# Fitting a nanobody to a helix and its flanking loops

The site on this DUF1844 domain-containing protein, from an Acidobacteriota bacterium, poses a mixed chemical problem. A helix rich in leucine and alanine offers nonpolar surface, charged side chains lie close by, and proline-containing loops run off either end. A binder has to cover the greasy patches while finding partners for any polar groups it takes away from water.

Target sequence: MADQPQITFTLFVLSLAASAEIHLGSLPPPGSDKPQPPNLKAASHLIEVLAMLKDKTSGNLDEDEERRVDSVLYDLRLRFVEASGGEKRVVEP

Starting nanobody (VHH): QVQLVESGGGLVQAGGSLRLSCAASGRTFSIHAMGWFRQAQGKEREFVATIILRYGDTYYTNSVKGRFTISRDDATNTVYLQMNSLKPEDTAIYYCAALTNPFALLVPLPSNYDYWGQGTQVTVSS

Co-folded model of the target and the binder:
């Protein structure tokens, strides 16, 4: 296959991020019409995988990659705290 | 249960531009990425571009980088392919495709895309 998307670090990071969001209840799983209740253990594991990947790639990421993985981790950790019982009124828009 | 409908194809002179549209309808909540493939006569269907709907990140095959731009309209579940500086080599049937599995782009085979449009012809005359 001569023409196909290049596999990049950022593509892998975003695939893991989407999987974490599915477990946080922010995205529906494949084949579903709606998000599922949070699985915080699974979400925590995926966030730890992303943190490990950031640590293992330290010094080898370009500026865009580093910015992207940092923003992904920040957003996921915030959503994890919100899903794990940070005091918020869940019915408000 | 997703339907994809392409539009915007046609005949254009080399150096010209076309904008393709792909409207998604039905159970679109689980679509992770939408994109475009193309198939020239006598060749295999090949990847052109994709956009990840949740994050907005875009990916292109090398032969179209800098000339084609994929974008989206979240309000209407419509994805666009702006094709500039068209070449005769860009002549093909262009297919809209959608995938639901977040990891499917890591193995970017046509068989990993869950939904397909019927295609729209783009012809670039020299």
């Amino acid at each position: 296959m001569a023409d196909q998307p290049q596999i990049t670090f950022t593509l892998f990071v975003l695939s893991l991020a989407a999987s974490a969001e599915i477990h946080l209840g922010s995205l529906p799983p494949p084949g579903s019409d709606k998000p599922q209740p949070p699985n915080l253990k699974a979400a925590s594991h995926l966030i730890e995988v992303l943190a490990m990947l950031k640590d293992k790639t330290s010094g080898n990421l370009d500026e865009d990659e580093e910015r992207r993985v940092d923003s992904v981790l920040y957003d996921l950790r915030l959503r994890f705290v919100e899903a794990s019982g940070g005091e918020k009124r869940v019915v408000e828009p | 249960q997703v339907q994809l409908v392409e539009s915007g194809g046609g005949l254009v002179q080399a150096g010209g531009s076309l904008r393709l549209s792909c409207a998604a309808s039905g159970r679109t909540f689980s679509i992770h990425a939408m994109g475009w493939f193309r198939q020239a006569q006598g060749k295999e269907r090949e990847f052109v571009a994709t956009i990840i709907l949740r994050y907005g990140d875009t990916y292109y095959t090398n032969s179209v980088k800098g000339r084609f731009t994929i974008s989206r309209d979240d309000a209407t579940n419509t994805v666009y392919l702006q094709m500039n500086s068209l070449k005769p080599e860009d002549t093909a049937i262009y297919y809209c495709a959608a995938l639901t599995n977040p990891f499917a782009l890591l193995v970017p085979l046509p068989s990993n895309y869950d939904y397909w449009g019927q295609g729209t012809q783009v012809t670039v005359s020299s």

Every structure and change in binding described here comes from calculation, not experiment. Residues are numbered sequentially along each chain, without an antibody numbering scheme. Each round applies one or more swaps to the template, the best binder so far.

## Round 1: P108N

P108N, in CDR3, weakens predicted binding, so the starting design remains the template. Asparagine rests against target P5 just as proline does, while binder Y55 loses its packing on target A18 and binder T61 its packing on target D3. Giving up proline's rigidity may shift the fit beyond the swapped position.

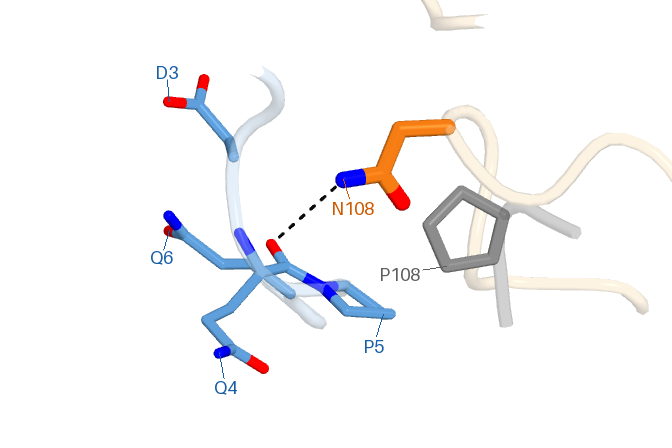
P108N near target D3 to Q6, with the old binder laid onto the new pose, the old side chain gray, the new one orange and target residues blue. The close-ups each come from a single predicted structure, whose polar contacts are dashed; only those that persist from model to model count as bonds in the text.

## Round 2: R27K, Y55R, F103Y

The calculation strongly disfavors R27K, Y55R and F103Y, one swap in each CDR. In the template, R27 forms a salt bridge with target D33, Y55 lies along the helix and hydrogen-bonds to target A18 and E21, and F103 covers target S15, L16 and S19. The variant cannot be placed reliably, so the damage cannot be traced to one swap.

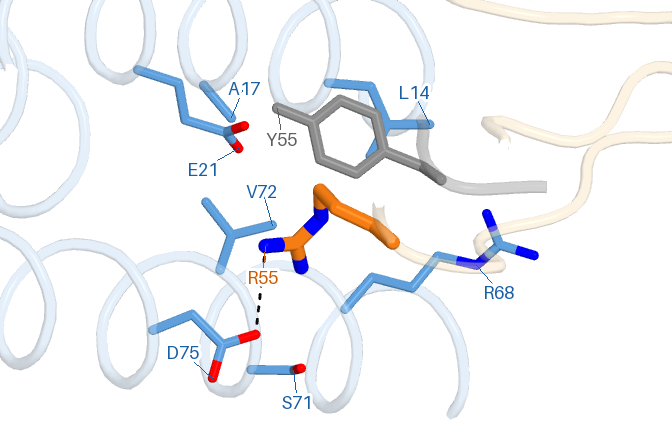
Y55R among target L14, A17, E21 and R68.

## Round 3: L106F

With L106F in CDR3, the nanobody is expected to be a weaker binder. Leucine sits against target L11 and F12, whereas phenylalanine meets I7 and F12. Nearby, binder P102 and F103 lose some helix packing, which suggests that the larger ring displaces its own loop. Leucine stays.

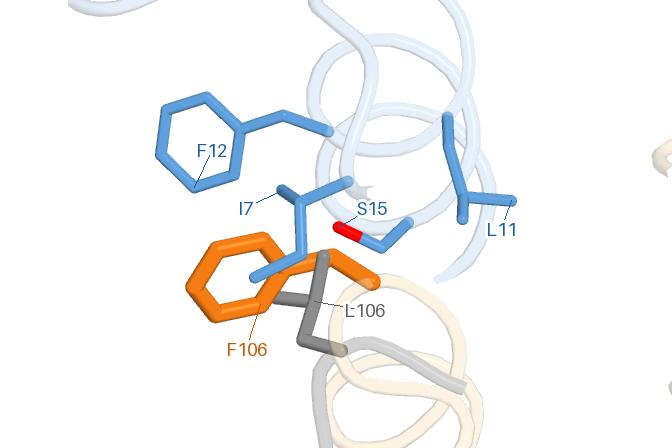
L106F beside target I7, L11, F12 and S15.

## Round 4: F29P

Predicted binding is stronger with F29P in CDR1, and this becomes the template. Phenylalanine leans on target D33, while proline lies against G31 and S32 in the same target loop. Neighboring binder S30 now hydrogen-bonds to the backbone of target P28 and S32, although binder T61 loses its bond to target D3. Proline restricts backbone rotation and may hold CDR1 in a shape that matches the loop.

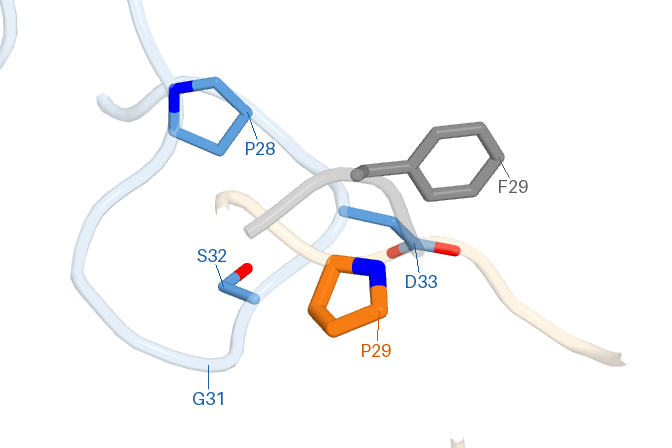
F29P with target P28, G31, S32 and D33.

## Round 5: R27K, F103L, L105Q

Combining R27K in CDR1 with F103L and L105Q in CDR3 makes predicted binding much weaker, and none is kept. Lysine fails to maintain the salt bridge to target D33. Leucine at 103 retains target S15 but gives up L16 and S19. Glutamine at 105 stays on target L11 and adds a hydrogen bond to S15, apparently too little to offset the losses.

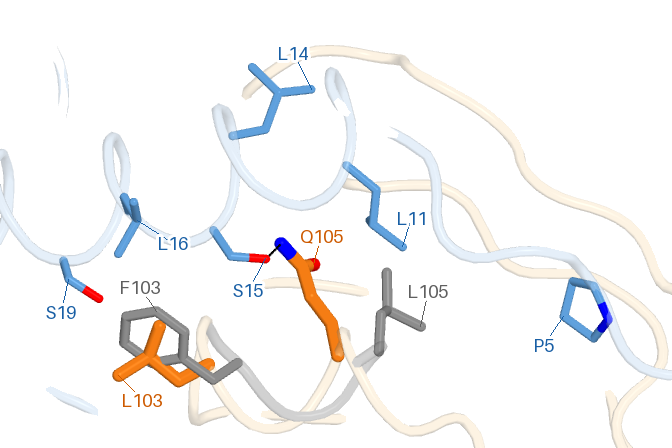
F103L and L105Q facing target L11, S15, L16 and S19.

## Round 6: Y55N, P102A, P108T

Y55N in CDR2, with P102A and P108T in CDR3, is heavily disfavored by the calculation. No trustworthy pose emerges. The swaps remove the ring covering target L14, A18 and E21, along with two prolines, one on target S15 and A18 and one on Q4 and P5. Lost surface and a looser CDR3 are both plausible causes.

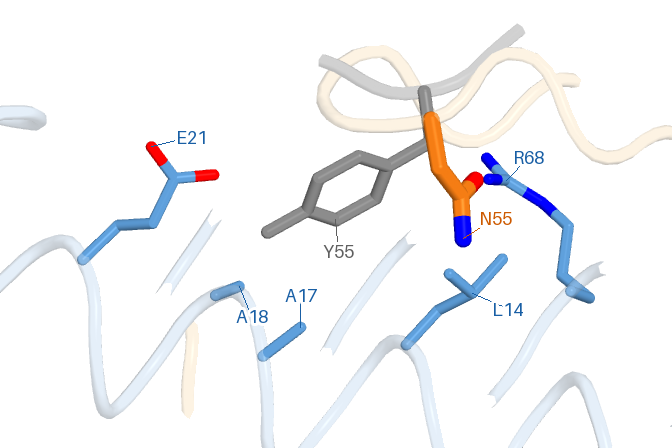
Y55N near target L14, A18 and E21, with the variant laid onto the earlier design's pose.

## Round 7: P29S, Y55L, P108N

A much weaker binder is expected from P29S, Y55L and P108N, so the template stands. Its prolines at 29 and 108 each meet a target loop, and its Y55 hydrogen-bonds to target E21, which a leucine side chain cannot do. The variant's position is too uncertain to show which loss matters.

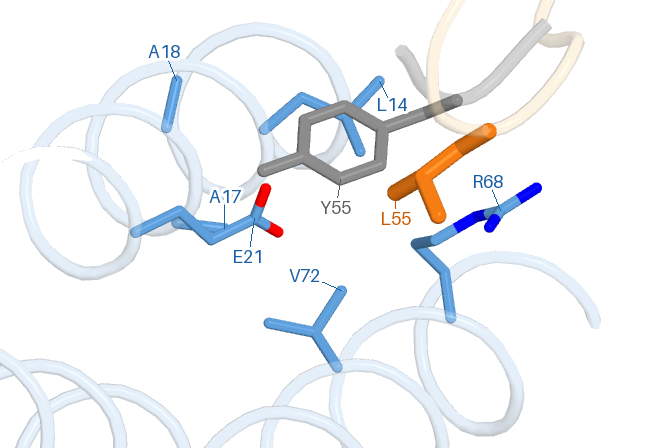
Y55L amid target L14, A17, A18, E21 and R68.

## Round 8: P29F, T100R, N101D

Reverting CDR1 with P29F while adding T100R and N101D in CDR3 sharply weakens predicted binding. Phenylalanine contacts target P28 and D33, and binder S30 loses the backbone bonds it gained in round 4. Arginine at 100 keeps target P30 but not G31, and position 101 only grazes target P30 either way. The undone loop pairing probably contributes, and the template keeps its proline.

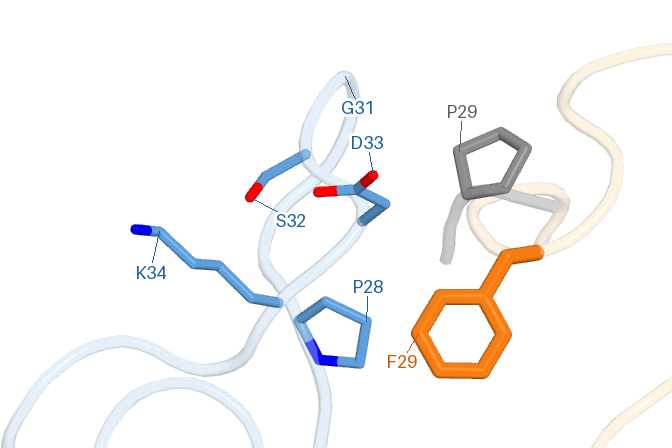
P29F alongside target P28, G31, S32 and D33.

## Round 9: Y113G

Y113G, late in CDR3, leaves predicted binding about the same and is not carried forward. Neither residue makes lasting contact with the target, which may explain why a whole ring can go. Elsewhere, binder L106 picks up target I7, and binder P102 stops packing against target S15.

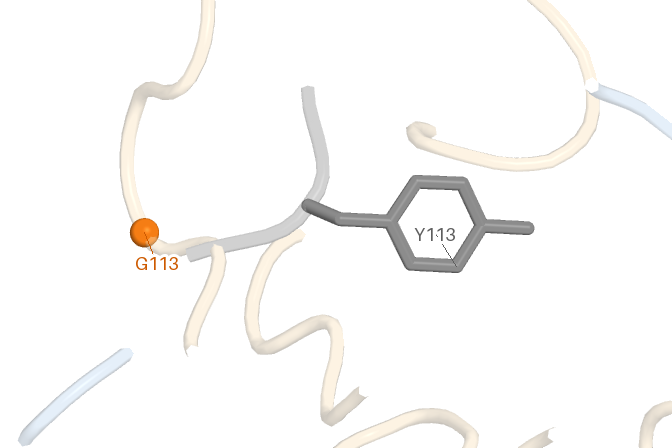
Y113G, with the old binder laid onto the new pose and no target residue near enough to draw.

## Round 10: T100L, L106K, P108N

The calculation favors T100L, L106K and P108N, and all three CDR3 swaps enter the template. Asparagine keeps proline's packing on target Q4 and P5 and adds hydrogen bonds to Q4 and the P5 backbone. Lysine at 106 leaves target L11 and F12 for I7, while leucine at 100 only brushes target P30 and G31, where threonine packed.

P108N alone is disfavored in round 1, where it makes no such bonds. Its value therefore seems to depend on its surroundings, and no single swap can take the credit.

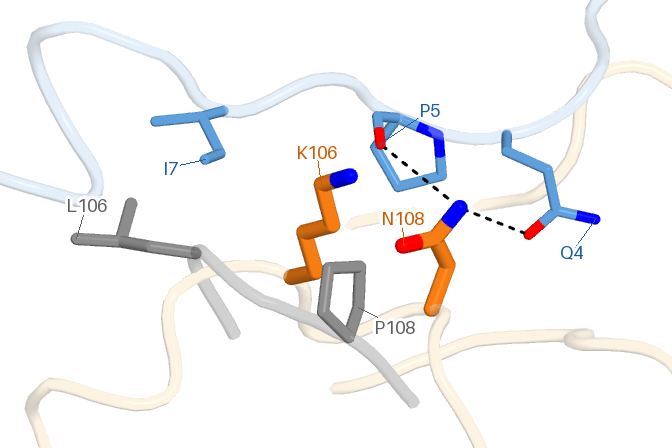
P108N and L106K by target Q4, P5 and I7, with the old binder laid onto the new pose.

## Round 11: R27K, Y55H, N108T

Predicted binding is far weaker with R27K, Y55H and N108T, which are dropped. Lysine again misses the salt bridge to target D33. Histidine reaches only target L14, losing tyrosine's hydrogen bonds to A17, A18, E21 and R68. Threonine skims target Q4 to Q6 without asparagine's bonds. Three separate parts of the interface thus thin out together.

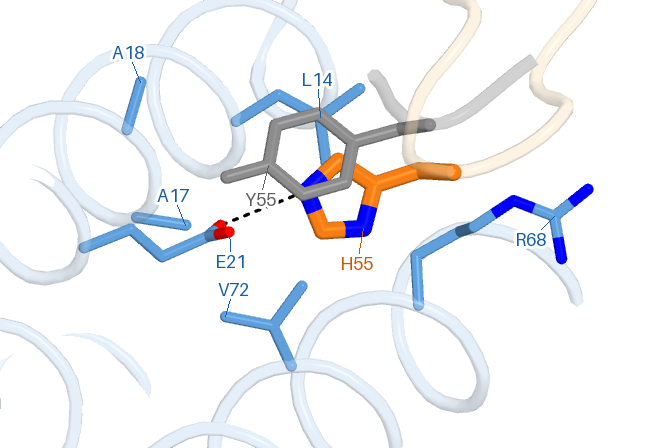
Y55H opposite target L14, A17, A18, E21 and R68.

## Round 12: S30K, Y59F, N108Y

S30K, Y59F and N108Y, spread across the three CDRs, are expected to give a far weaker binder. Lysine lies on target L27 and P28 without serine's hydrogen bonds to the loop. Tyrosine at 108 likewise offers only packing, on target P5 and Q6, while position 59 stays on target L11. Bulk seems a poor substitute for hydrogen bonds here, and the template is unchanged.

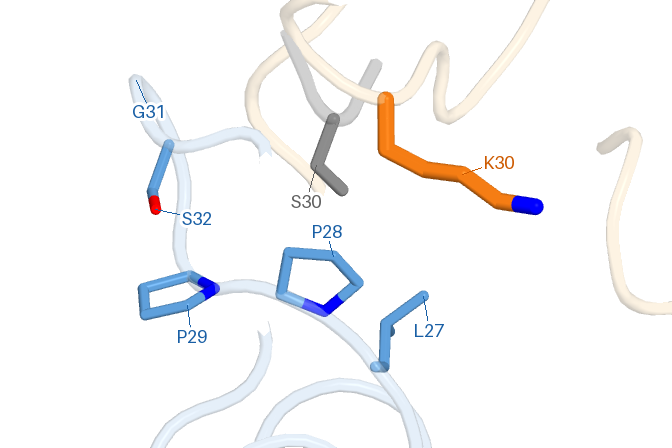
S30K next to target L27, P28, G31 and S32.

## Round 13: S30N, H32Y, N101D

S30N and H32Y in CDR1, together with N101D in CDR3, strengthen predicted binding and are carried forward. Asparagine preserves serine's bonds to target P28, G31 and S32 and also reaches L27. Tyrosine settles on target A18, which histidine hardly meets. Position 101 has no consistent target partner before or after. Added packing with intact hydrogen bonds is a likely explanation, though the swaps are not tested separately.

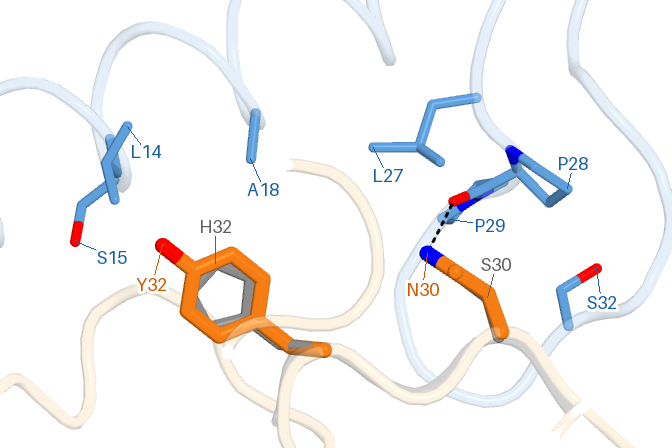
S30N and H32Y with target L14, A18, L27, P28 and S32.

## Round 14: Y59V

The calculation is essentially indifferent to Y59V in CDR2, so tyrosine stays. Both side chains rest on target L11, suggesting that a small nonpolar group is enough here. Binder K106 loses its contact with target P5, and binder N108 its bond to the target Q4 backbone, with no clear net cost.

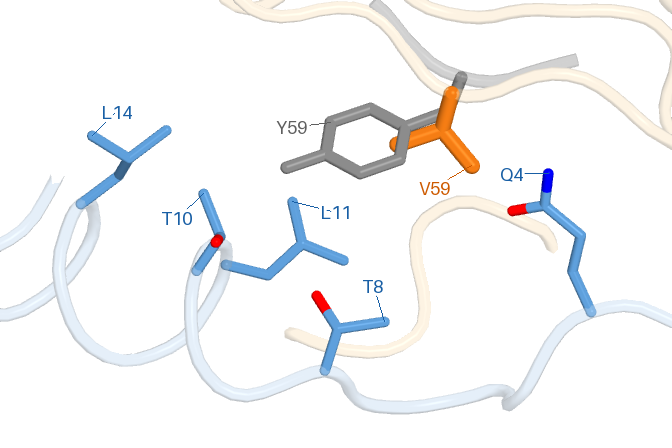
Y59V near target T8, T10, L11 and L14.

## Round 15: Y55I

On its own, Y55I in CDR2 makes predicted binding much weaker and is discarded. Isoleucine keeps target L14 but loses the packing on A17 and A18 and all of tyrosine's hydrogen bonds, including the one to E21. Binder Y32 also comes off target A18. This spot appears to need both the ring's reach and its hydroxyl, beyond mere hydrophobicity.

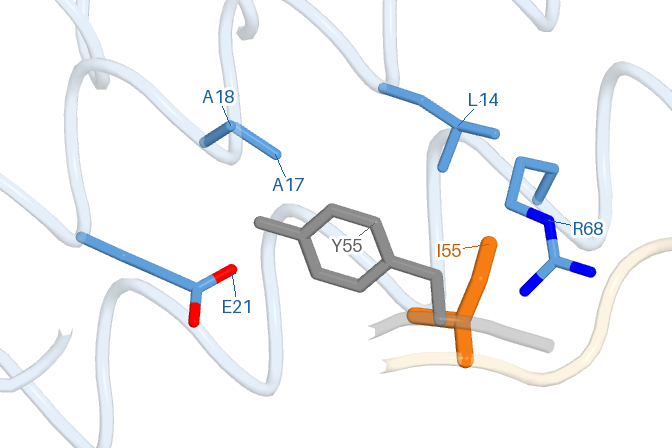
Y55I facing target L14, A17, A18, E21 and R68.

## Round 16: L100I, L105H, K106Y

The CDR3 set L100I, L105H and K106Y is disfavored by the calculation and left behind. Isoleucine sits more fully on target P30, histidine keeps target I7 and F12 while bonding to S15, and tyrosine trades target P5 for Q6 while retaining I7. These contacts do not explain the decline.

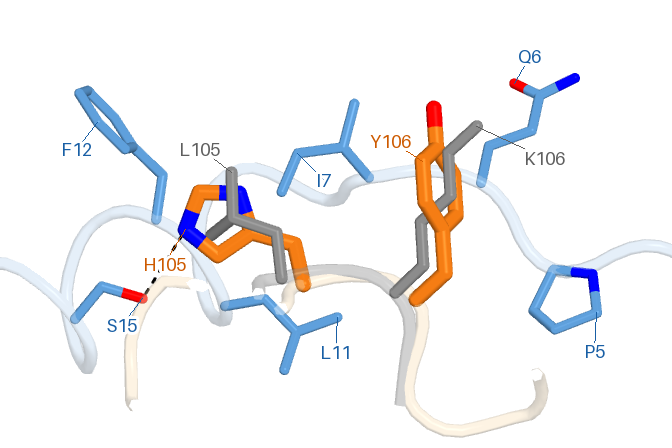
L105H and K106Y among target P5, Q6, I7, F12 and S15.

## Round 17: R54N

R54N in CDR2 is expected to yield a much weaker binder, so arginine remains. It forms a salt bridge with target E21 and a hydrogen bond to the S26 backbone, whereas the shorter, neutral asparagine keeps only the packing on target L27. Those polar links seem to outweigh any repulsion between arginine and nearby target R79.

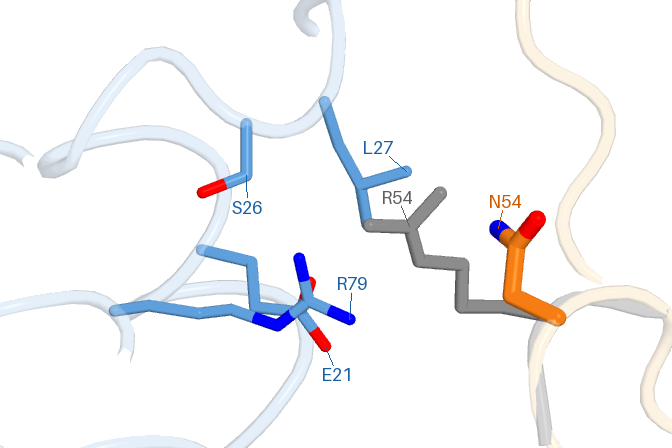
R54N with target E21, S26, L27 and R79.

## Round 18: P29S

Predicted binding falls steeply with P29S in CDR1, which is not kept. Serine leaves target G31 and S32 and scarcely reaches D33. Binder N30 also loses its packing on target L27 and P28 and its bond to the P28 backbone. As in rounds 4 and 8, proline appears to position its neighbor.

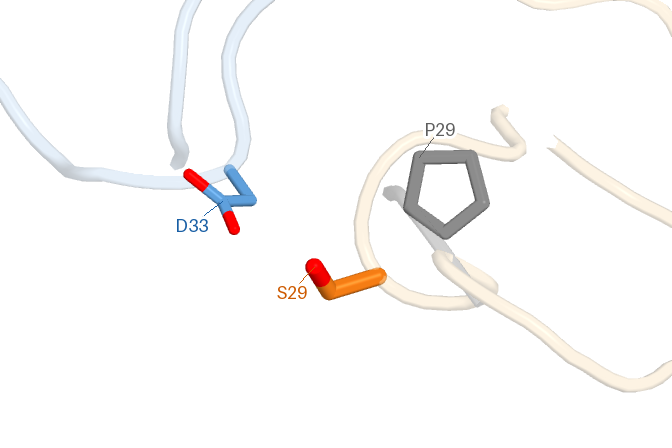
P29S near target D33, with the old binder laid onto the new pose.

## Round 19: Y59I, F103I, L105F

Y59I in CDR2, with F103I and L105F in CDR3, gives weaker predicted binding, and the template holds. Position 59 still meets target L11, and phenylalanine at 105 adds target L11 and S15 to I7 and F12. Isoleucine at 103, however, only grazes target S15 and abandons L16 and S19. The new ring may not repay the loss of the old one.

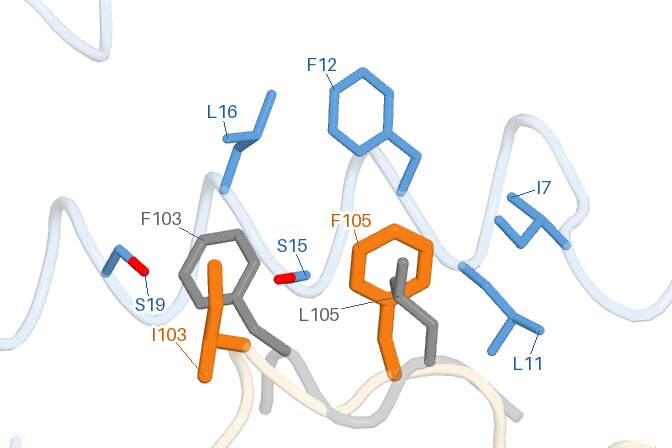
L105F and F103I along target I7, L11, F12, S15, L16 and S19.

## What this target wants

The best design is the template from round 13, carrying F29P, S30N, H32Y, T100L, N101D, L106K and P108N. It is predicted to bind far more strongly than the start, with a confidently modelled interface.

Final sequence: QVQLVESGGGLVQAGGSLRLSCAASGRTPNIYAMGWFRQAQGKEREFVATIILRYGDTYYTNSVKGRFTISRDDATNTVYLQMNSLKPEDTAIYYCAALLDPFALKVNLPSNYDYWGQGTQVTVSS

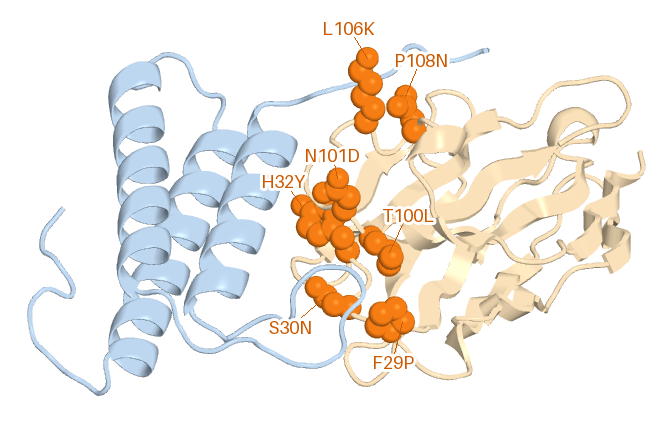
The whole final complex, with the target pale blue, the binder pale orange and side chains that differ from the start as orange spheres.

On the helix, the predictions favor tyrosine at binder position 55, combining nonpolar cover with hydrogen bonds, and arginine at 54 to pair with target E21. At the loop after the helix, they favor proline at binder position 29, followed by a small polar residue that bonds to the target backbone. Single swaps support the choices at 29, 54 and 55.

Evidence from combined swaps is less direct, but points to binder R27 for target D33, binder Y32 for target A18, and binder F103 across target S15, L16 and S19. Binder N108 suits the target's N-terminal loop when it can hydrogen-bond there, as it does alongside binder L100 and K106. Binder positions 59 and 113 tolerate the smaller residues tried singly.

The predictions argue against replacing binder P29, R54 or Y55, putting an aromatic ring at 106, or trading loop hydrogen bonds for bulk. They tend to favor new contacts that leave these anchors in place.